# Antibody variants against a Bacteroidota DUF6265 domain-containing protein

Target sequence: MKKLILIILPLLIFSCKNPAASLVVTEAEATNFDWLLGNWRRTNEQEDRETFESWSKKNKTEYHGFGYTLQNNDTIWKETINLVELNGIWRFEVAGKGETKPTVFKLTKFGKEEFICENPENEFPKLIQYYKEADNLKAMITDEEMKISFNFKKIHSLKKK

Starting antibody Fv, numbered sequentially along each chain: VH: QVQLVQSGAEVRKPGASVKVSCKASGDIFTNHEISWVRQAPGQGLEWMGGIFFYSGKTNYAQAFQGRVTITANESTSTAYMELSSLRSEDTAIYYCARAVGNLGFFAYWGAGTLVTVSS VL: DIQMTQSPSTLSASIGDRVTITCRASEGISEVNAWYQQKPGKAPKLLIYKELGLKSGAPSRFSGSGSGTDFTLTISSLQPDDFATYYCQQYYNSRYTFGGGTKLEIK

Predicted starting complex, target first:
């Protein structure tokens, strides 16, 4: 049975001035995700939730993200993300607590402040889009039936205890 | 496709307890919230409580506080609901339902477990 | 806990009609508005969801609207498959609450 990962990725971020324009941008121009760097807080979530995300750059071909969701100061969700390139192909690798193997999405399109990654074998989501909108970061996760959007605002420091 | 497989029908006498299980098949269980929703014959839906598998954190409806206990076993991807001090009005179908992340709605539902309380 | 008052409790309508079902929450402001459809002997099915002011993923003849404590489900042109019971649902303060249901029947 194919494993369904319900990826509730409160950490996934979009920044895109024109999502449709990502279809025309070639990989040859710039493969740079520095627009993800920093600390982010989700703005469109339930009143009893706080979601935070942090992105850092390990090298030219590797970015690391992690984040967490609090409900009334209790951590209810945590995940790590590796955005890595090998042989010209970027991968979005996401793992929650206790997962020994990440779920891998292949980047299929990207632009200056946007990317799309896909895994058609995953139950939900099958497609993840990131883009920047002005100073804010946006994420969208989808399959054939559902589309869920995440809005993030940049913050100065990641909340720790 | 995510499936929530519930344990079979139960018959109990007043004053007893019942424990219903809900197994999430075909997925990694750690990333979601499972809730229990009941429906008495001819009646509406009533949320009882839920659990986050990552943390074990639970939330209960006020009406069920003190009578319902919701637990989870991560290694078996199974949630449990135990209702104590049963009364005849607890006769209902008990559904488990999976919330999509932290978004506050139930995208996936089990088929339900009929619990009958009669003397 | 929040009470959700759903009206009407029963609605008789004909194929092709435009129908409206309403829910009112006793308190709070939900950033999530969901509607479920349930047919006899079946589990509820998610019909409409709205996440925090984001786009709704509802089928085209179904639409949801609302703000504050008032929520509405509209079916623009009733189809035979739409005769069912409908429930609204709010999430607020770590808890879920359903409306009492609206049974949509053939006139």
């Amino acid at each position: 049975m194919k494993k369904l990962i319900l990826i509730i990725l409160p950490l996934l971020i979009f920044s895109c001035k024109n999502p449709a324009a990502s279809l025309v941008v070639t990989e040859a121009e710039a493969t740079n995700f520095d627009w993800l760097l920093g600390n982010w807080r989700r703005t469109n979530e339930q009143e009893d939730r706080e979601t935070f995300e942090s992105w850092s750059k390990k090298n030219k071909t590797e970015y690391h993200g992690f984040g967490y969701t609090l409900q009334n100061n209790d951590t209810i969700w945590k995940e790590t993300i590796n955005l890595v390139e090998l042989n010209g192909i970027w991968r979005f690798e996401v793992a929650g607590k206790g997962e020994t193997k990440p779920t891998v999405f292949k980047l299929t399109k990207f632009g200056k402040e946007e990317f799309i990654c896909e895994n058609p074998e995953n139950e939900f989501p099958k497609l993840i889009q990131y883009y920047k909108e002005a100073d804010n970061l946006k994420a969208m996760i989808t399959d054939e039936e559902m589309k869920i959007s995440f809005n993030f605002k940049k913050i100065h420091s990641l909340k720790k205890k | 496709q995510v499936q929530l497989v519930q344990s079979g029908a139960e018959v109990r006498k007043p004053g007893a307890s019942v424990k219903v299980s809900c197994k999430a098949s075909g997925d990694i269980f750690t990333n979601h919230e499972i809730s229990w929703v009941r429906q008495a014959p001819g009646q509406g839906l009533e949320w009882m409580g839920g659990i986050f598998f990552y943390s074990g954190k639970t939330n209960y409806a006020q009406a069920f506080q003190g009578r319902v206990t919701i637990t989870a076993n991560e290694s078996t991807s199974t949630a449990y609901m135990e209702l104590s001090s049963l009364r005849s009005e607890d006769t209902a179908i008990y559904y488990c339902a999976r919330a999509v992340g932290n978004l506050g709605f139930f995208a996936y539902w089990g088929a339900g477990t009929l619990v009958t309380v009669s003397s | 806990d929040i009470q959700m008052t759903q009206s009407p409790s029963t609605l008789s309508a004909s194929i092709g009609d435009r129908v409206t079902i309403t829910c009112r929450a006793s308190e709070g402001i939900s950033e999530v508005n969901a509607w479920y459809q349930q047919k006899p002997g079946k589990a509820p099915k998610l019909l409409i969801y709205k996440e925090l002011g984001l786009k709704s993923g509802a089928p085209s003849r179904f639409s949801g609207s609302g703000s504050g404590t008032d929520f509405t489900l509209t079916i623009s042109s009733l189809q035979p498959d739409d005769f069912a019971t409908y429930y609204c649902q709010q999430y607020y303060n770590s808890r879920y609450t359903f409306g009492g249901g609206t049974k949509l029947e053939i006139k």

All structures here are modelled, and every binding outcome is a prediction drawn from them, not a measurement.

## Heavy-chain N102Y

Heavy-chain Asn102, in CDR-H3, rests against target Arg49 and is replaced by tyrosine. All told, the N102Y variant is predicted to bind more weakly than the starting design, which remains the baseline. The model cannot place the complex reliably. A bulky ring may suit this loop poorly as it stands, but no contacts confirm that.

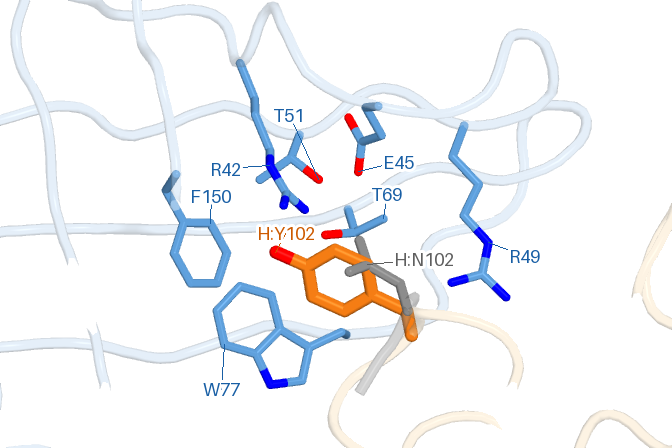
Heavy-chain N102Y near target Arg42, Arg49, Thr51 and Thr69, with the old side chain gray, the new one orange and target residues blue. Here and below, any dashes link polar atoms that lie close in one sampled model; the discussion ignores those that don't recur across predictions.

## Heavy-chain N102D

The same asparagine beside target Arg49 becomes aspartate, similar in shape but negatively charged. Introduced into the binder, N102D lowers the predicted affinity. The pose is again uncertain, so the cause is unclear, though a nearby arginine evidently does not guarantee an acid a useful partner.

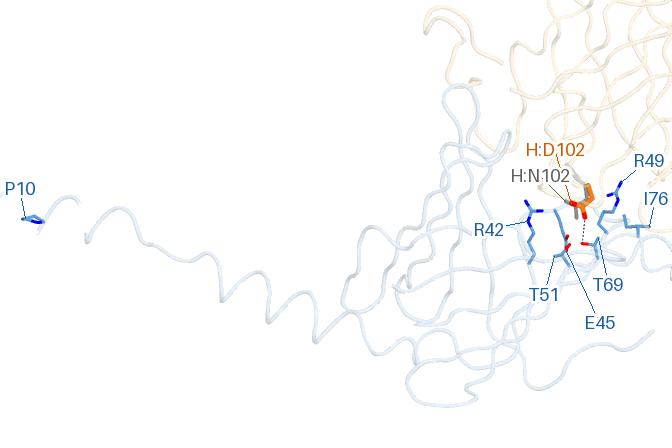
Heavy-chain N102D with target Arg42, Glu45, Arg49 and Thr51.

## Heavy-chain K57M

In CDR-H2, heavy-chain Lys57 hydrogen-bonds to target Gln71 and forms a salt bridge with target Asp74. The K57M change hurts predicted binding. No dependable pose emerges. Methionine may be too hydrophobic for this polar edge, although that remains a guess.

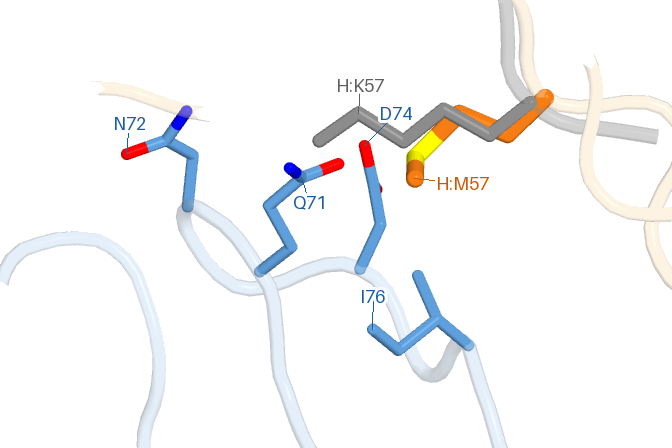
Heavy-chain K57M, laid onto the earlier pose, with target Gln71, Asn72 and Asp74.

## Heavy-chain L103F

Heavy-chain Leu103, in CDR-H3, lies against target Ile148, and its backbone bonds to target Gln46. All told, the L103F variant is expected to bind much like the baseline. The ring reaches target Ile8, Arg42, Ile148 and Phe150 while the backbone bond disappears, so gains and losses may cancel.

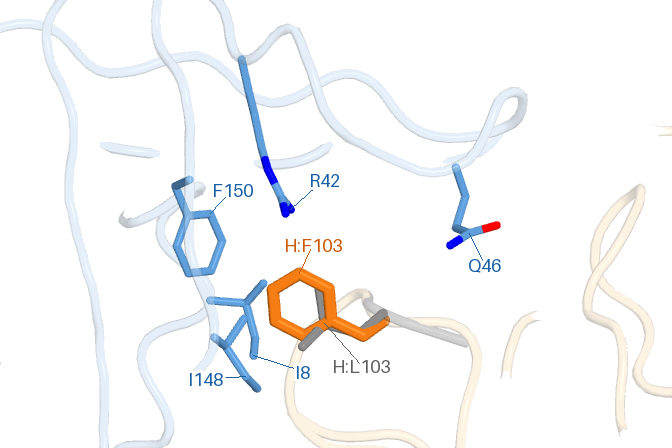
Heavy-chain L103F with target Ile8, Arg42, Gln46, Ile148 and Phe150.

## Heavy-chain D27T + I28K + F52W

In heavy-chain CDR-H1, Asp27 has no stable contact and Ile28 leans on target Glu99. Heavy-chain Phe52, in CDR-H2, meets target Arg49, Gln71 and Ile76. Introduced together, these replacements compromise the modelled affinity.

Thr27 only grazes target Glu123, Lys28 finds no lasting partner, and Trp52 retains just target Ile76. Hydrogen bonds from heavy-chain Lys57 and Leu103 also go, while light-chain Leu52 gains one. Poorer packing may be responsible, but no single replacement can be blamed.

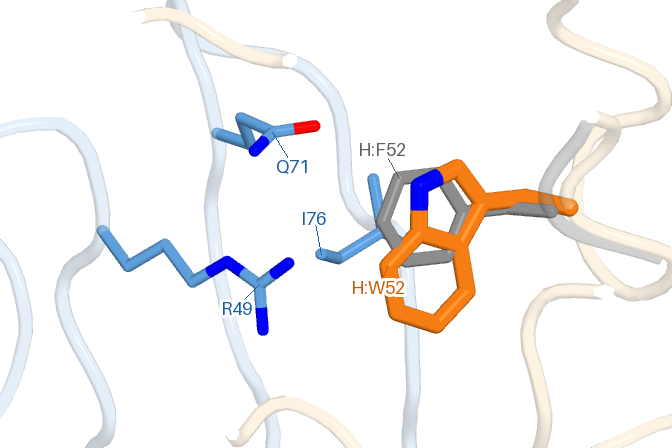
Heavy-chain F52W with target Arg49, Gln71 and Ile76.

## Light-chain L52V

Light-chain Leu52, in CDR-L2, touches target Asn44. The L52V change is neutral for predicted binding. Valine settles against target Lys147 and Ile148 instead, and a backbone bond to target Gln46 passes from heavy-chain Leu103 to light-chain Tyr91. This looks like an even trade.

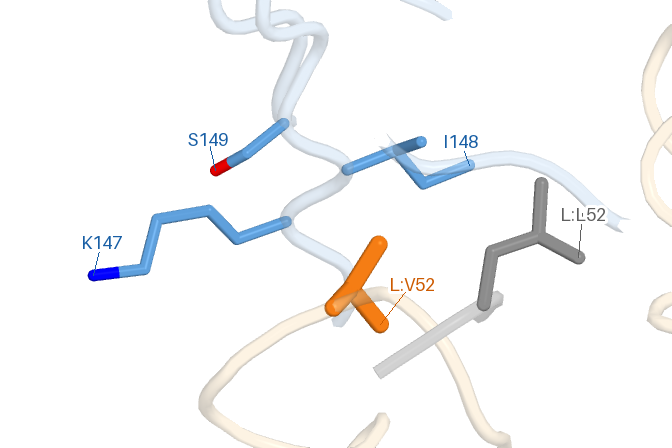
Light-chain L52V, with the old binder laid onto the new pose, near target Lys147, Ile148 and Ser149.

## Heavy-chain G101L

Heavy-chain Gly101, in CDR-H3, makes no consistent target contact. All told, the G101L variant binds no differently in the prediction. Leucine merely brushes target Ile141. CDR-L3 gains contacts with target Gln46 and Asp48 as CDR-H2 loses some with target Arg49 and Gln71, suggesting a shift with no net benefit.

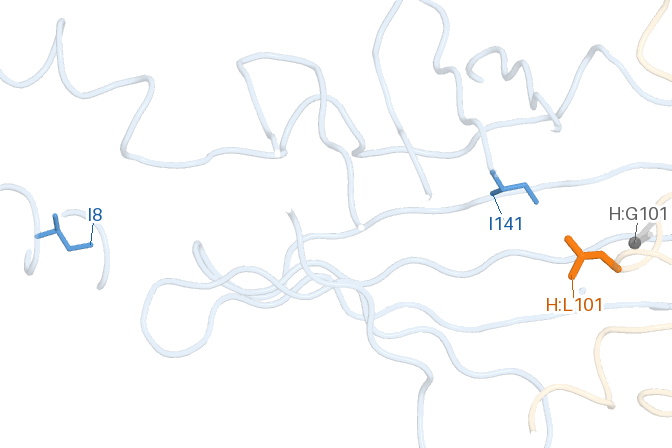
Heavy-chain G101L with target Ile8 and Ile141.

## Heavy-chain G104S

Heavy-chain Gly104, also in CDR-H3, just reaches target Gln46. Introduced into the binder, G104S improves the predicted affinity and becomes the baseline.

Serine fits against target Gln46 and hydrogen-bonds to it. Heavy-chain Asn102 gains a bond to target Thr51, although some packing on target Arg49 and the heavy-chain Leu103 backbone bond are lost. A small hydroxyl plausibly suits the glutamine's amide, and replacing glycine may also steady the loop.

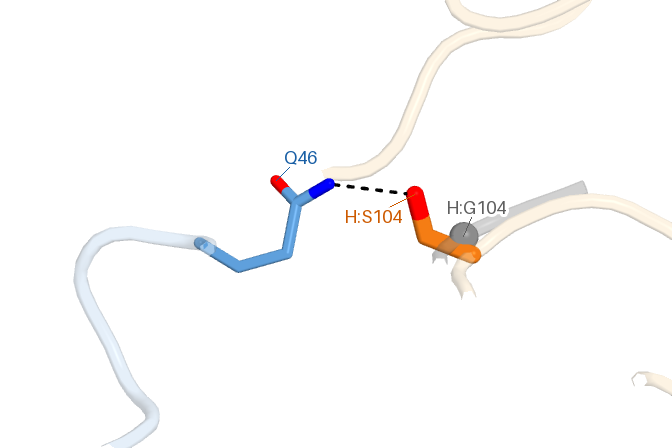
Heavy-chain G104S with target Gln46.

## Heavy-chain F29K + Y108I + light-chain Y91Q

Heavy-chain Phe29 (CDR-H1) has no steady partner, and heavy-chain Tyr108 (CDR-H3) skims target Phe124 and Met146. Light-chain Tyr91 (CDR-L3) packs against target Gln46 and Asp48 and hydrogen-bonds to target Asp48, Arg49 and Gln71. The combined change hurts predicted binding.

Lys29 reaches target Glu99 and Thr103, Ile108 loses touch, and Gln91 keeps only the bond to target Asp48. Heavy-chain bonds to target Gln71 also drop away. Disruption of the polar network around light-chain Tyr91 is a likely cause, though it is not isolated here.

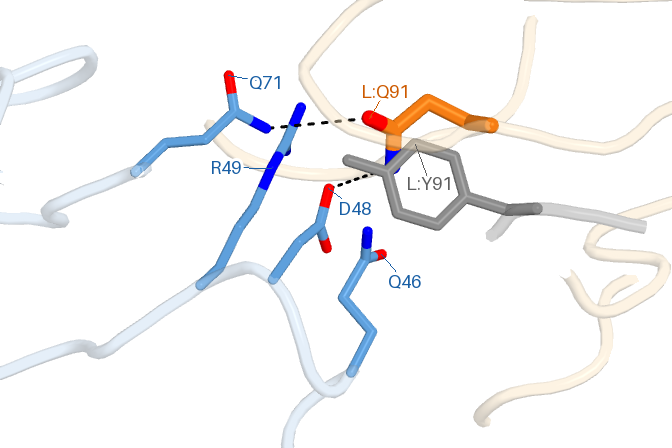
Light-chain Y91Q with target Gln46, Asp48, Arg49 and Gln71.

## Heavy-chain Y54F

Heavy-chain Tyr54, in CDR-H2, lies along target Thr75 through Lys78 and Lys97, with a hydrogen bond to Lys78 and a backbone bond to Lys97. All told, the Y54F variant is predicted to match the baseline. Phenylalanine gives up the target Lys78 bond and Trp77 contact but keeps the rest, implying that the hydroxyl adds little.

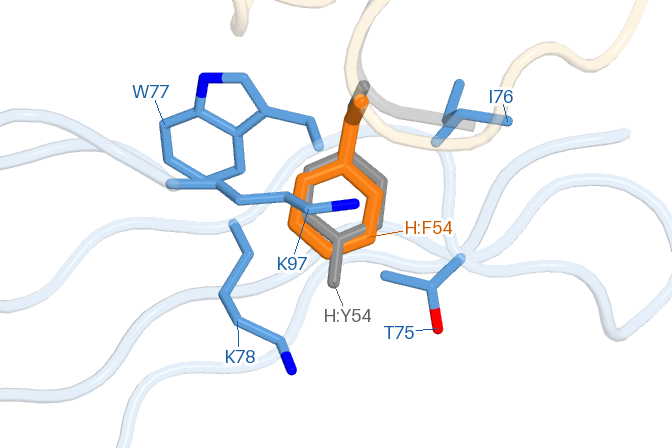
Heavy-chain Y54F with target Thr75, Ile76, Trp77, Lys78 and Lys97.

## Heavy-chain V100I

Heavy-chain Val100, in CDR-H3, sits against target Phe124. Introduced into the binder, V100I conserves the computed affinity. Isoleucine keeps that contact and adds target Met146, so this hydrophobic patch seems to accept the extra carbon without rewarding it.

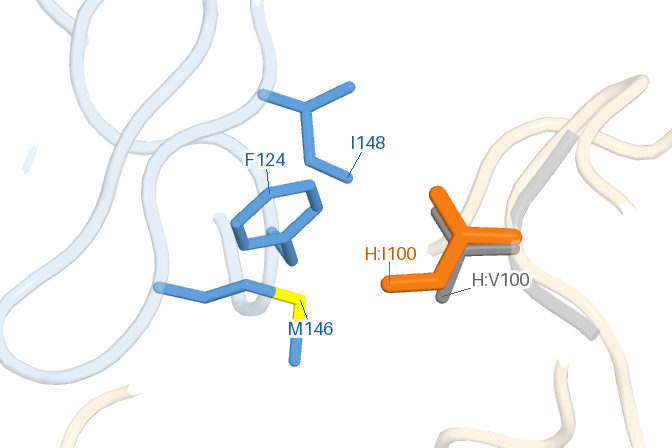
Heavy-chain V100I with target Phe124, Met146 and Ile148.

## Light-chain K55F

Light-chain Lys55, in CDR-L2, has no lasting contact with the target. The K55F change helps predicted binding and joins G104S in the baseline. Phenylalanine makes no steady contact either, but light-chain Glu51 now packs against target Ser149. An indirect effect on the loop is possible, though the contacts do not really explain the gain.

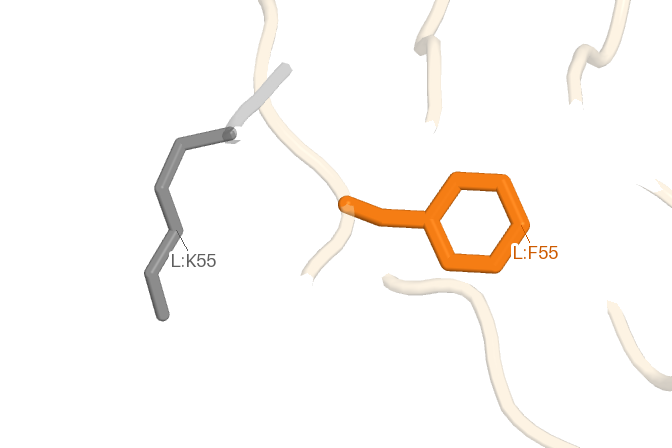
Light-chain K55F, with the old binder laid onto the new pose and no target residue near enough to draw.

## Heavy-chain K57T

Heavy-chain Lys57 still bonds to target Gln71 and pairs with target Asp74. All told, the K57T variant is expected to bind about as well as the baseline. Threonine hardly reaches target Asp74, and the heavy-chain Leu103 backbone gains a bond to target Arg49. The salt bridge thus appears dispensable here. The contrast with K57M could reflect threonine's small, polar side chain or the changed baseline.

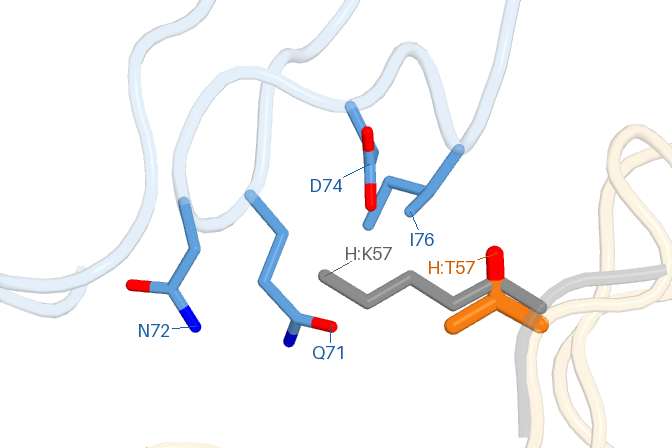
Heavy-chain K57T with target Gln71, Asn72 and Asp74.

## Heavy-chain H32Y

Heavy-chain His32, in CDR-H1, rests on target Trp77. Introduced into the binder, H32Y leaves the predicted affinity about the same. Tyrosine holds no stable contact, while the heavy-chain Leu103 backbone again bonds to target Arg49. The histidine contact is probably minor or compensated.

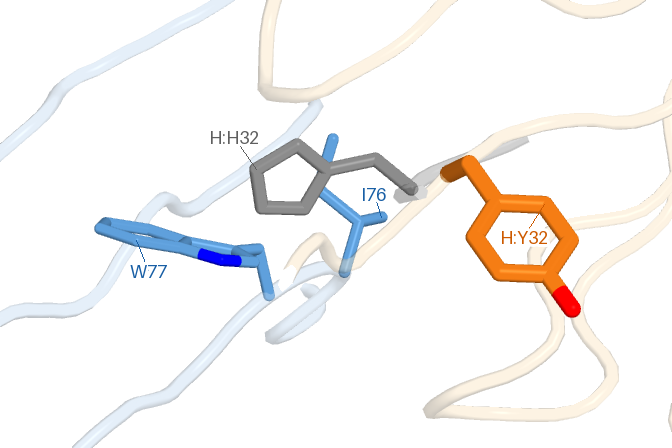
Heavy-chain H32Y with target Ile76 and Trp77.

## Heavy-chain G26R

Heavy-chain Gly26, in CDR-H1, lightly touches target Glu123. The G26R change is neutral for modelled binding. Arginine forms no salt bridge, and heavy-chain Asp27 ends up near the like-charged target Glu123. The heavy-chain Leu103 bond to target Arg49 appears here too. An unpaired charge presumably contributes little.

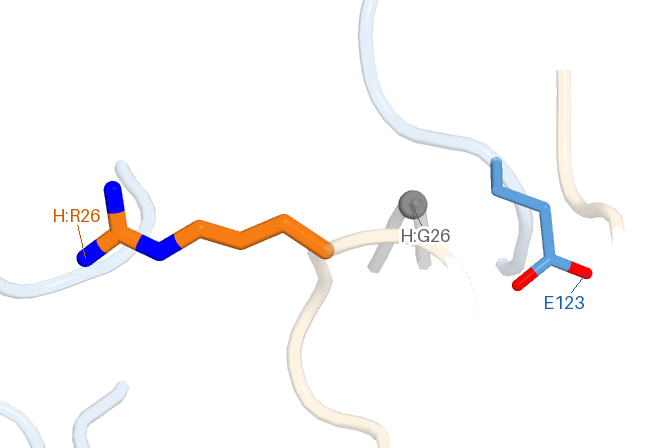
Heavy-chain G26R with target Glu123.

## Heavy-chain N31R + L103A + light-chain N93R

Heavy-chain Asn31 (CDR-H1) grazes target Trp77, heavy-chain Leu103 packs against target Ile148, and light-chain Asn93 (CDR-L3) skims target Asp48 and Asn72. All told, this variant is predicted to bind more strongly, and it becomes the baseline.

Arg31 lies on target Trp77 and forms a salt bridge with target Glu79, while Arg93 pairs with target Glu47. Ala103 only brushes target Arg49 and Ile148. Long, positive side chains reaching acidic partners offer a plausible explanation, but the replacements' separate contributions are unknown.

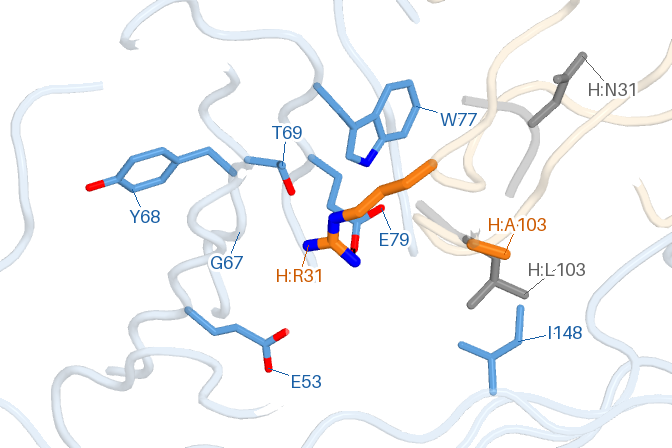
Heavy-chain N31R + L103A, with the old binder laid onto the new pose, near target Trp77, Glu79 and Ile148.

## Heavy-chain H32Y + G101I + N102Y

Heavy-chain His32 now has no steady contact, and heavy-chain Gly101 lies loosely near target Arg42, Ile141, Ile148 and Phe150. Heavy-chain Asn102 bonds to target Thr51 and Thr69 and, through its backbone, to target Arg49. Introduced together, the replacements conserve the predicted affinity, so the baseline stands.

Tyr32 grazes target Phe124. Ile101 takes over the backbone bond to target Arg49 and meets target Ile76 and Trp77. Tyr102 turns toward target Ile141 and Phe150, with a backbone bond to target Arg42. The loop apparently rearranges, which may explain why tyrosine is tolerated here but not alone in the starting design.

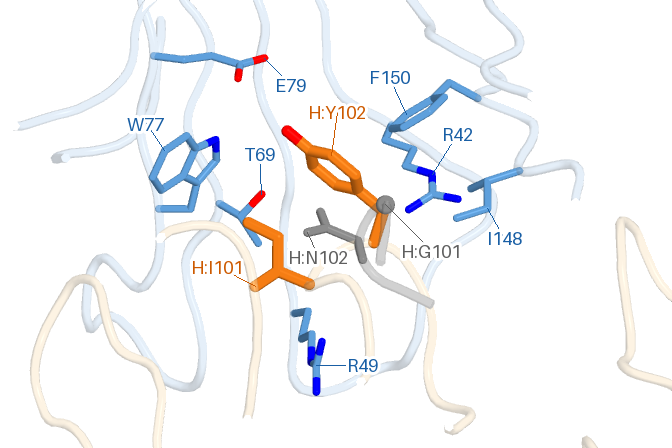
Heavy-chain G101I + N102Y with target Arg42, Arg49, Trp77 and Phe150.

## The resulting design

The best design carries heavy-chain N31R + L103A + G104S and light-chain K55F + N93R. It is predicted to bind far more strongly than the start, with a confidently modelled interface.

Final sequence: VH: QVQLVQSGAEVRKPGASVKVSCKASGDIFTRHEISWVRQAPGQGLEWMGGIFFYSGKTNYAQAFQGRVTITANESTSTAYMELSSLRSEDTAIYYCARAVGNASFFAYWGAGTLVTVSS VL: DIQMTQSPSTLSASIGDRVTITCRASEGISEVNAWYQQKPGKAPKLLIYKELGLFSGAPSRFSGSGSGTDFTLTISSLQPDDFATYYCQQYYRSRYTFGGGTKLEIK

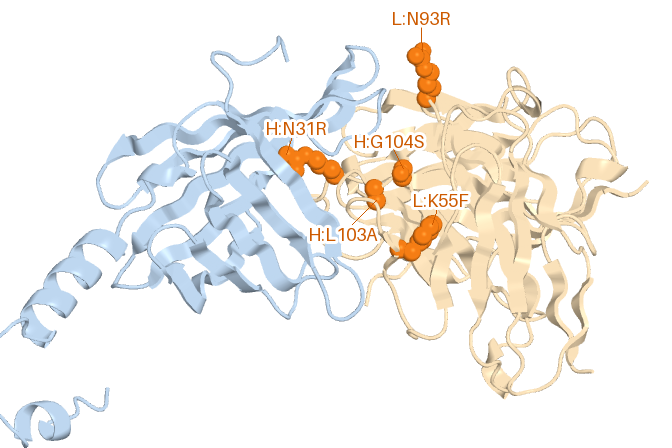
The final complex, with the target pale blue, the binder pale orange and side chains that differ from the start as orange spheres.

## What the predictions favor

The predictions favor hydrogen-bonding side chains facing target Gln46, Asp48, Arg49, Thr51, Thr69 and Gln71. Heavy-chain Ser104 and Asn102 and light-chain Tyr91 and Ser94 supply them, and heavy-chain Glu33 pairs with target Arg49. Arginines at heavy-chain 31 and light-chain 93 complement target Glu79 and Glu47, though their support comes only from a combined variant.

Hydrophobic packing completes the interface. Heavy-chain Phe52 and Tyr54 cover target Ile76 and Trp77, and heavy-chain Val100 meets target Phe124. Heavy-chain Phe105, Ala107 and Tyr108 and light-chain Tyr49 surround target Met146. Phenylalanine is also favored at light-chain 55, for unclear reasons.

The models argue against lone aspartate or tyrosine replacements at heavy-chain 102 and methionine at heavy-chain 57, at least in the starting design. Replacing heavy-chain Phe52 or light-chain Tyr91 warrants caution, as each change belongs to a combination predicted to bind more weakly. Extra hydrophobic bulk at heavy-chain 100, 101 or 103 brings no predicted gain, and neither does an arginine left unpaired at heavy-chain 26.